# A minibinder at the surface of a LysR family regulator

Target, from a LysR family transcriptional regulator of Corynebacterium glutamicum: MSIDLRNIELLVAAVDCRSITEGAQAVGLSLSAASSRITALEKKHGVSLLQRLRSGVVPTEAGEVVLIQSRRLLEQADLLTSAFQQHQKRTSNW

Starting binder, 88 residues: MTEEELFEAARKVRKKFYKVNSEVQSYLQALEEEGAFDSEVEFLKFEARKQFLLFLAAGKNYELLKKQYKNLKKVYKRLKELYEKAQQ

The site was mostly helical. One stretch of the target ran from Leu5 to Val27, taking in Glu9, Asp16, Glu22 and the loop residue Arg18. Another ran from Arg71 toward the chain's end, through Asp78 and Gln85. The binder faced it mainly with helices 1 and 2.

None of these binders was made or tested; all structures and outcomes were computed. Each step mutated the parent, meaning the best binder so far.

## Along helices 1 and 2

Step 1 combined Phe43 to Tyr, Leu54 to Phe, Leu56 to Met and Val75 to Glu. Phe43 and Val75 had touched the target's Trp94, Leu54 its Asp78, and Leu56 its Glu9, Val12, Ala13, Arg71 and Leu74. The predicted interaction lost much of the parent's strength. No reliable pose emerged, and no single mutation could be blamed.

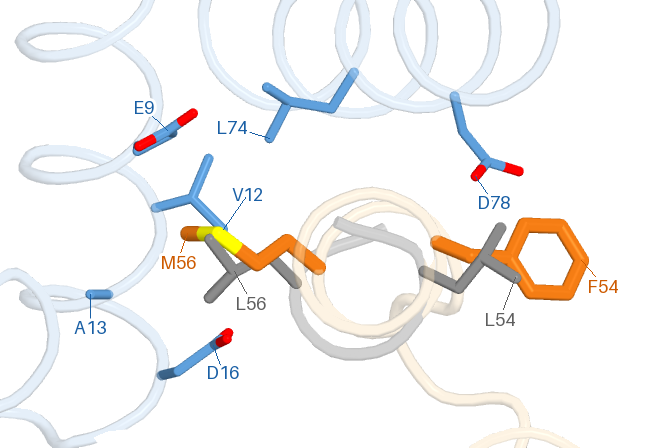
Leu56 to Met and Leu54 to Phe near target Val12, Leu74 and Asp78, with old side chains gray, new ones orange and target residues blue. In every panel, a dashed line is a polar contact in that particular model; the description keeps to bonds found in a majority of the models.

Step 2 made Phe7 to Met, Arg14 to Lys, Phe43 to Val and Ala57 to Gln, where the old residues met the target's Arg18, Asp16, Trp94 and Glu75, respectively. The target was expected to find this a far looser partner. Its placement was too uncertain to explain why.

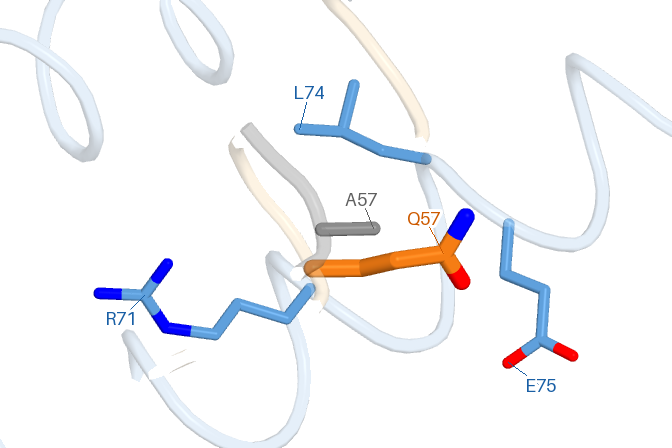
Ala57 to Gln beside target Arg71, Leu74 and Glu75.

## Around the target's Glu9 and Asp78

Step 3 was Arg49 to Lys. The arginine formed a salt bridge with the target's Glu9, close to its like-charged Arg6. With lysine in place, predicted binding was reduced. The bridge survived, so charge alone seemed insufficient; arginine's broad guanidinium group may engage the carboxylate better.

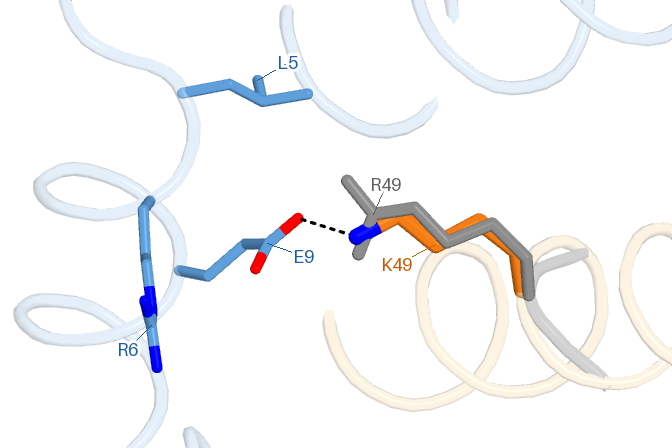
Arg49 to Lys beside target Leu5, Arg6 and Glu9.

Step 4 was Leu54 to Lys, at a leucine resting against the target's Asp78. This variant was expected to surpass the parent in binding, and it became the new parent. Lysine kept the packing and added a salt bridge, probably a better match for an acid than bare hydrocarbon. Elsewhere, binder Arg11 paired with target Glu22, while binder Lys50 lost its bonds to target Asp78 and Ser82.

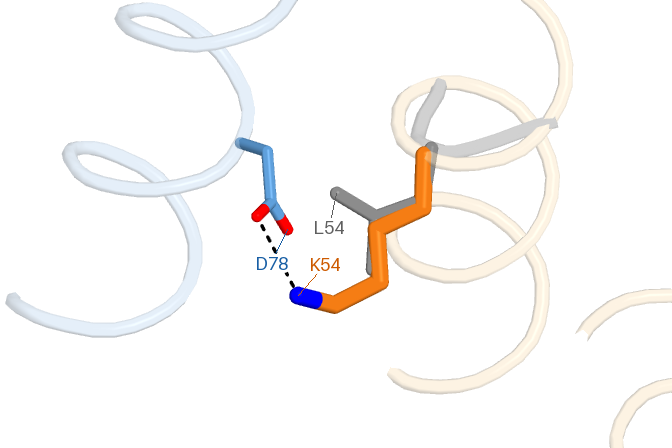
Leu54 to Lys beside target Asp78.

## Aromatic contacts and the end of helix 2

Step 5 combined Phe7 to Asp, Arg14 to Tyr, Phe43 to Lys and Phe52 to Arg. On the target, Phe7 touched Arg18, Arg14 bonded to Asp16, Phe43 now lay against Gln85 and Lys89, and Phe52 against Glu9. The modelled complex was far less stable. Arg52 formed a salt bridge with Glu9, but Asp7 and Lys43 made no lasting contact, and Tyr14 merely leaned on Asp16. The new bridge apparently could not offset the combined losses.

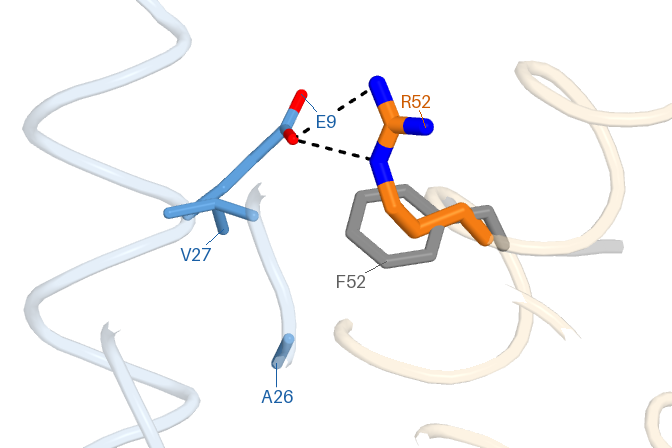
Phe52 to Arg beside target Glu9, Ala26 and Val27.

Step 6 was Phe43 to Trp, at the ring touching the target's Gln85 and Lys89. The mutant's predicted binding was enhanced, and it was carried forward. Trp43 lay against Gln85, while binder Lys50 gained packing on target Thr81 and Ser82 and recovered its hydrogen bond to Ser82. The larger ring may have helped seat helix 2.

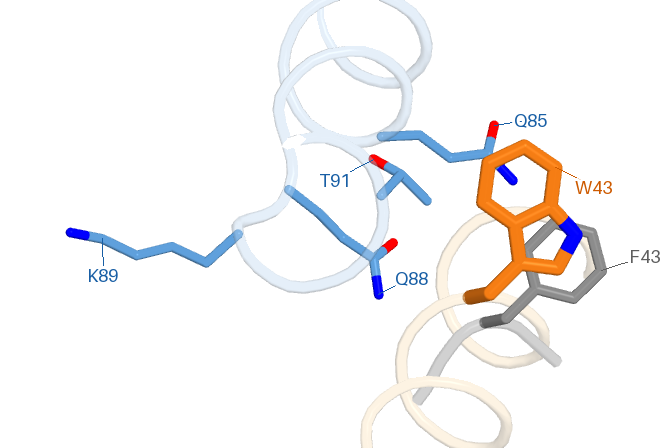
Phe43 to Trp beside target Gln85, Gln88 and Lys89.

Step 7 was Ala57 to Leu, where alanine only grazed the target's Arg71, Leu74 and Glu75. The computed interaction was weaker than the parent's. Leucine pressed against these residues, but binder Leu56 lost its contact with target Val12 and its backbone hydrogen bond to Arg71. A side chain this long probably displaced its neighbour.

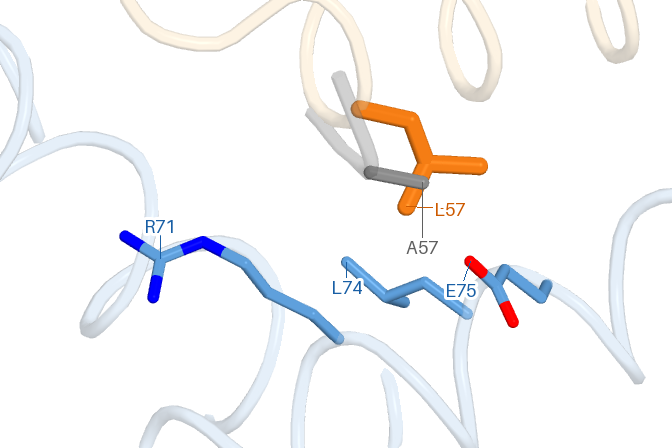
Ala57 to Leu beside target Arg71, Leu74 and Glu75.

Step 8 joined Ala57 to Leu with Phe7 to Ile, Glu47 to Arg and Leu56 to Ile. Besides Ala57's light contacts, Phe7 met the target's Arg18, Glu47 hydrogen-bonded to its Gln85, and Leu56 sat among its Val12, Ala13 and Leu74. The prediction was for a much looser partner. Without a dependable pose, the mutations' shares could not be separated.

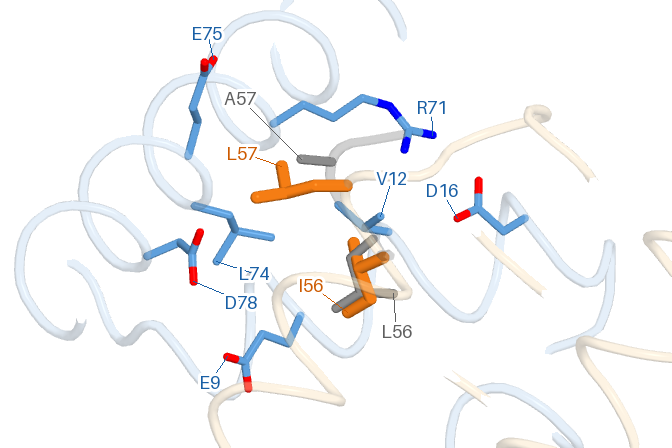
Leu56 to Ile and Ala57 to Leu near target Val12, Arg71, Leu74 and Glu75.

## The target's Gln85 and Arg71 regions

Step 9 was Glu47 to Val, at the side chain hydrogen-bonded to the target's Gln85. Predicted binding was greatly reduced, and the binder could not be placed with confidence. Valine cannot make that bond and favors helices less, either of which may have mattered.

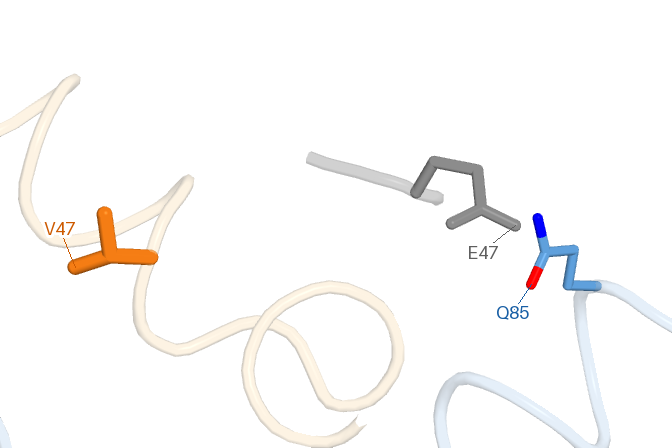
Glu47 to Val beside target Gln85, with the variant laid onto the parent's pose.

Step 10 was Gly59 to Ala, at a loop residue that brushed the target's Asp16 and Arg71. The variant was expected roughly to equal the parent in binding, so glycine stayed. Alanine settled against Arg71, a contact that seemed to add little.

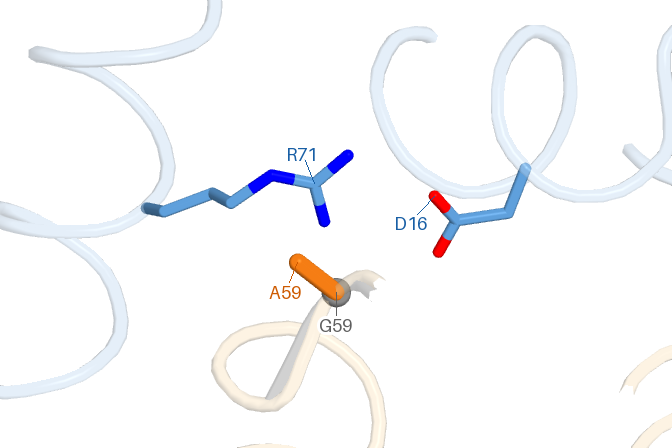
Gly59 to Ala beside target Asp16 and Arg71.

Step 11 was Trp43 to Glu, replacing the ring against the target's Gln85. The modelled complex was less stable. Glutamate only skimmed target Lys89, and binder Glu47 and Lys50 lost their hydrogen bonds to target Gln85 and Ser82. The ring had probably supported these neighbouring bonds.

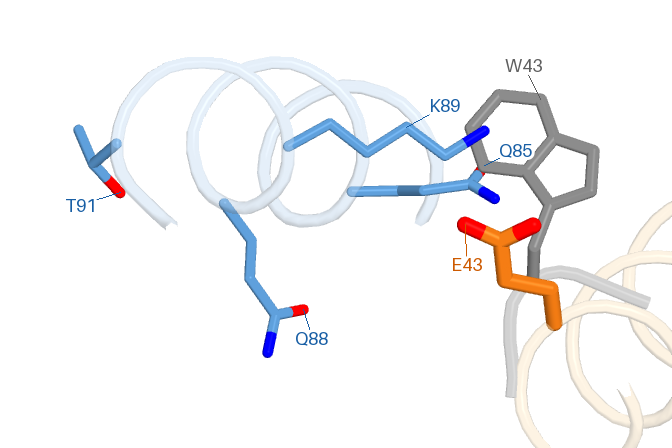
Trp43 to Glu beside target Gln85, Gln88 and Lys89.

## The contact face of helix 2

Step 12 combined Glu42 to Ile, Glu47 to Asp, Arg49 to Thr and Leu56 to Val. On the target, Glu42 grazed Gln88, Glu47 bonded to Gln85, Arg49 met Glu9 and Thr81, and Leu56 lay in the patch around Val12. Predicted binding was sharply diminished, with no trustworthy pose. Shortening several contacting side chains together may have left them out of reach.

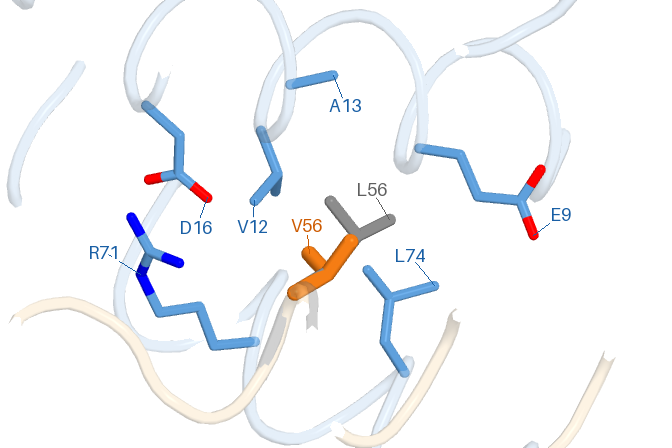
Leu56 to Val near target Glu9, Val12, Ala13 and Leu74.

Step 13 was Leu53 to Ile, at a leucine nestled against the target's Ala77 and Asp78. The predicted interaction lost strength. Isoleucine kept Asp78 but traded Ala77 for Glu9 and Leu74. Binder Phe46 came off target Phe84, and Lys50 stopped packing on Thr81 and Ser82. Branching nearer the backbone perhaps altered how the helix sat.

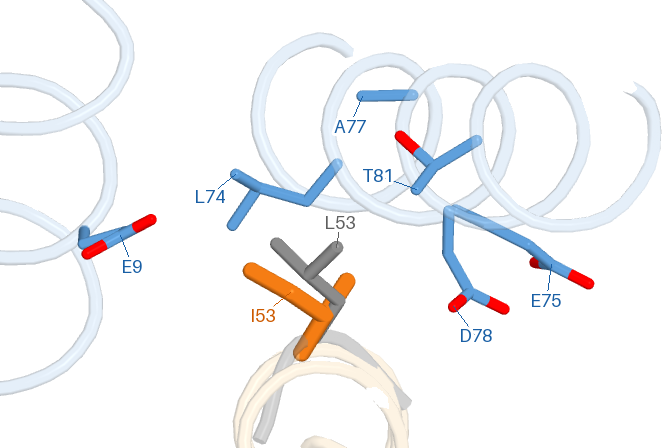
Leu53 to Ile near target Glu9, Leu74, Ala77 and Asp78.

Step 14 was Glu42 to Tyr, where glutamate scarcely reached the target's Gln88. The target was expected to find this an essentially unchanged partner, and the parent was kept. Tyrosine made the same faint contact, suggesting a peripheral position.

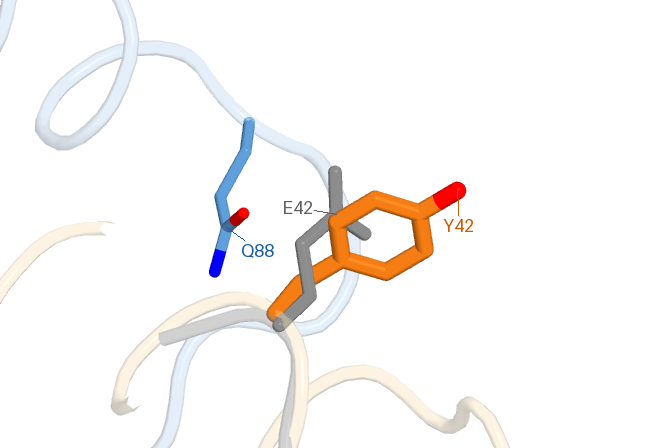
Glu42 to Tyr beside target Gln88.

Step 15 was Trp43 to Ala, again at the ring on the target's Gln85. Computed binding was reduced. Alanine had no lasting contact, and binder Phe46, Glu47 and Lys50 let go of target Phe84, Gln85 and Thr81, respectively. Since an uncharged replacement also cost binding, the missing ring was the likely cause.

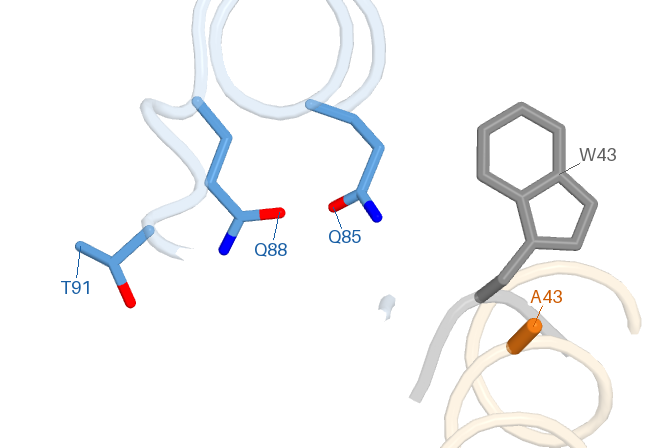
Trp43 to Ala beside target Gln85, Gln88 and Thr91.

## Facing the target's Arg18 and Glu9

Step 16 was Phe7 to Lys, at the ring lying against the target's Arg18. The variant was expected to fall far short of the parent in binding. Lysine found no stable partner, and losses extended to the bridge from binder Arg11 to target Glu22 and the packing of binder Trp43 and Phe46. An aromatic face can stack on arginine, whereas lysine would probably be repelled.

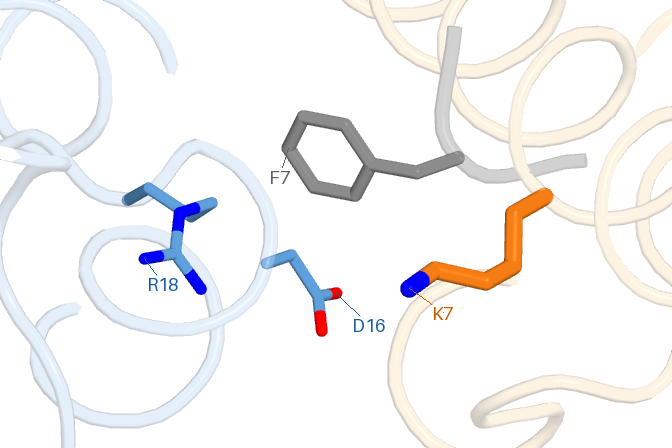
Phe7 to Lys beside target Asp16 and Arg18.

Step 17 was Phe52 to Leu, at the ring against the target's Glu9. The modelled complex was much less stable. Leucine only brushed target Glu9 and Ala26, suggesting that the position needed the ring's reach and flat surface as well as hydrophobicity.

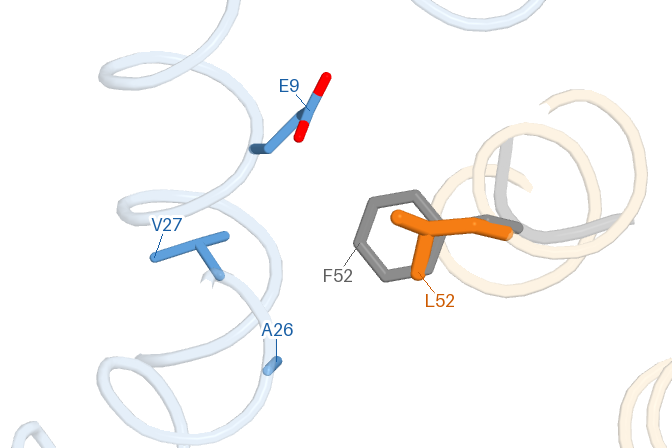
Phe52 to Leu beside target Glu9, Ala26 and Val27.

## Around the rim

Step 18 combined Arg11 to Gln, Glu42 to Gln, Trp43 to Phe and Gln68 to His. Arg11 had paired with the target's Glu22, Glu42 had grazed its Gln88, Trp43 had touched its Gln85, and Gln68 had no regular partner. Predicted binding was enhanced, and all four mutations passed into the new parent.

Gln11 lay against target Cys17 and hydrogen-bonded to Glu22, which gained a salt bridge from binder Lys15. Gln42 and Phe43 kept their predecessors' contacts, and His68 stayed clear. The rearrangement around Glu22 was a plausible reason, though no mutation was isolated.

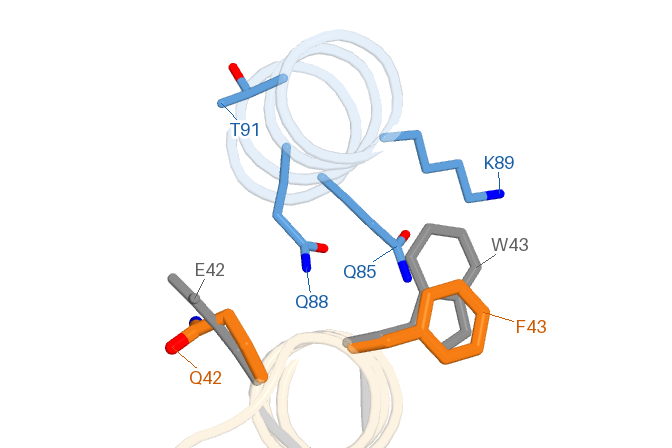
Trp43 to Phe and Glu42 to Gln near target Gln85, Gln88 and Lys89.

Step 19 was Ala57 to Val, where alanine lightly touched the target's Arg71 and Glu75. The predicted interaction kept about the parent's strength, so alanine stayed. Valine packed against target Leu74 and Glu75, but binder Gln11 and Lys15 lost their bonds to target Glu22, perhaps cancelling any gain.

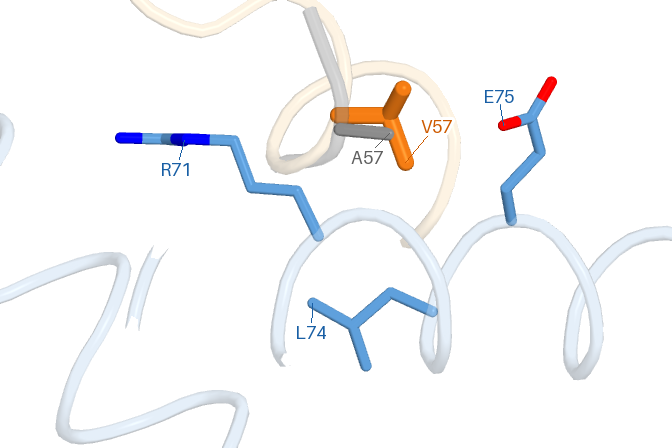
Ala57 to Val beside target Arg71, Leu74 and Glu75.

## What the target wants

The best design came from step 18: MTEEELFEAAQKVRKKFYKVNSEVQSYLQALEEEGAFDSEVQFLKFEARKQFLKFLAAGKNYELLKKHYKNLKKVYKRLKELYEKAQQ

It carried Arg11 to Gln, Glu42 to Gln, Leu54 to Lys and Gln68 to His, with position 43 back at Phe. Its predicted binding was far better than the starting binder's, and its interface was modelled with confidence.

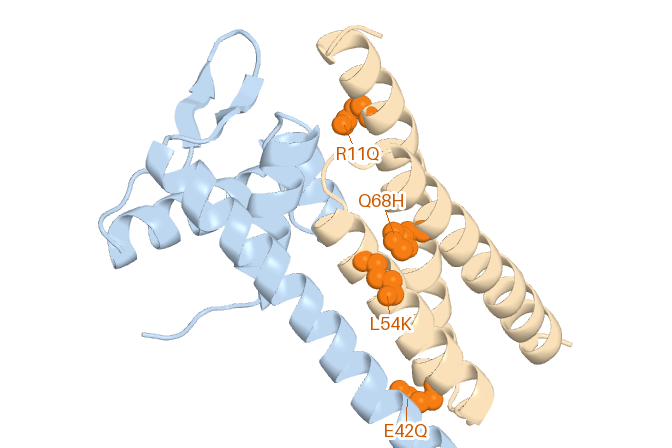
The final complex, with the target pale blue, the binder pale orange and side chains differing from the start as orange spheres.

The predictions favored aromatic rings at binder positions 7, 43 and 52, facing the target's Arg18, Gln85 and Glu9, with either Phe or Trp serving at 43. They favored Arg49 for the target's Glu9, Lys54 for its Asp78, Glu47 for its Gln85, and Leu53 against its Ala77.

The final model also rested on binder Leu56 among target Val12, Ala13 and Leu74, Phe46 against Phe84, and Lys50 at Asp78 and Ser82. From helix 1, Arg14 met target Asp16, while Gln11 and Lys15 met Glu22. None of these was mutated alone, so their requirements were less certain.

Positions 42 and 59 tolerated the single mutations tried, and 57 accepted Ala or Val. The predictions argued against leucine at 57, valine at 47, positive charge at 7, and giving up the rings at 43 or 52. They also disfavored seemingly conservative swaps, Arg49 to Lys and Leu53 to Ile, suggesting that side-chain shape mattered along with charge and hydrophobicity.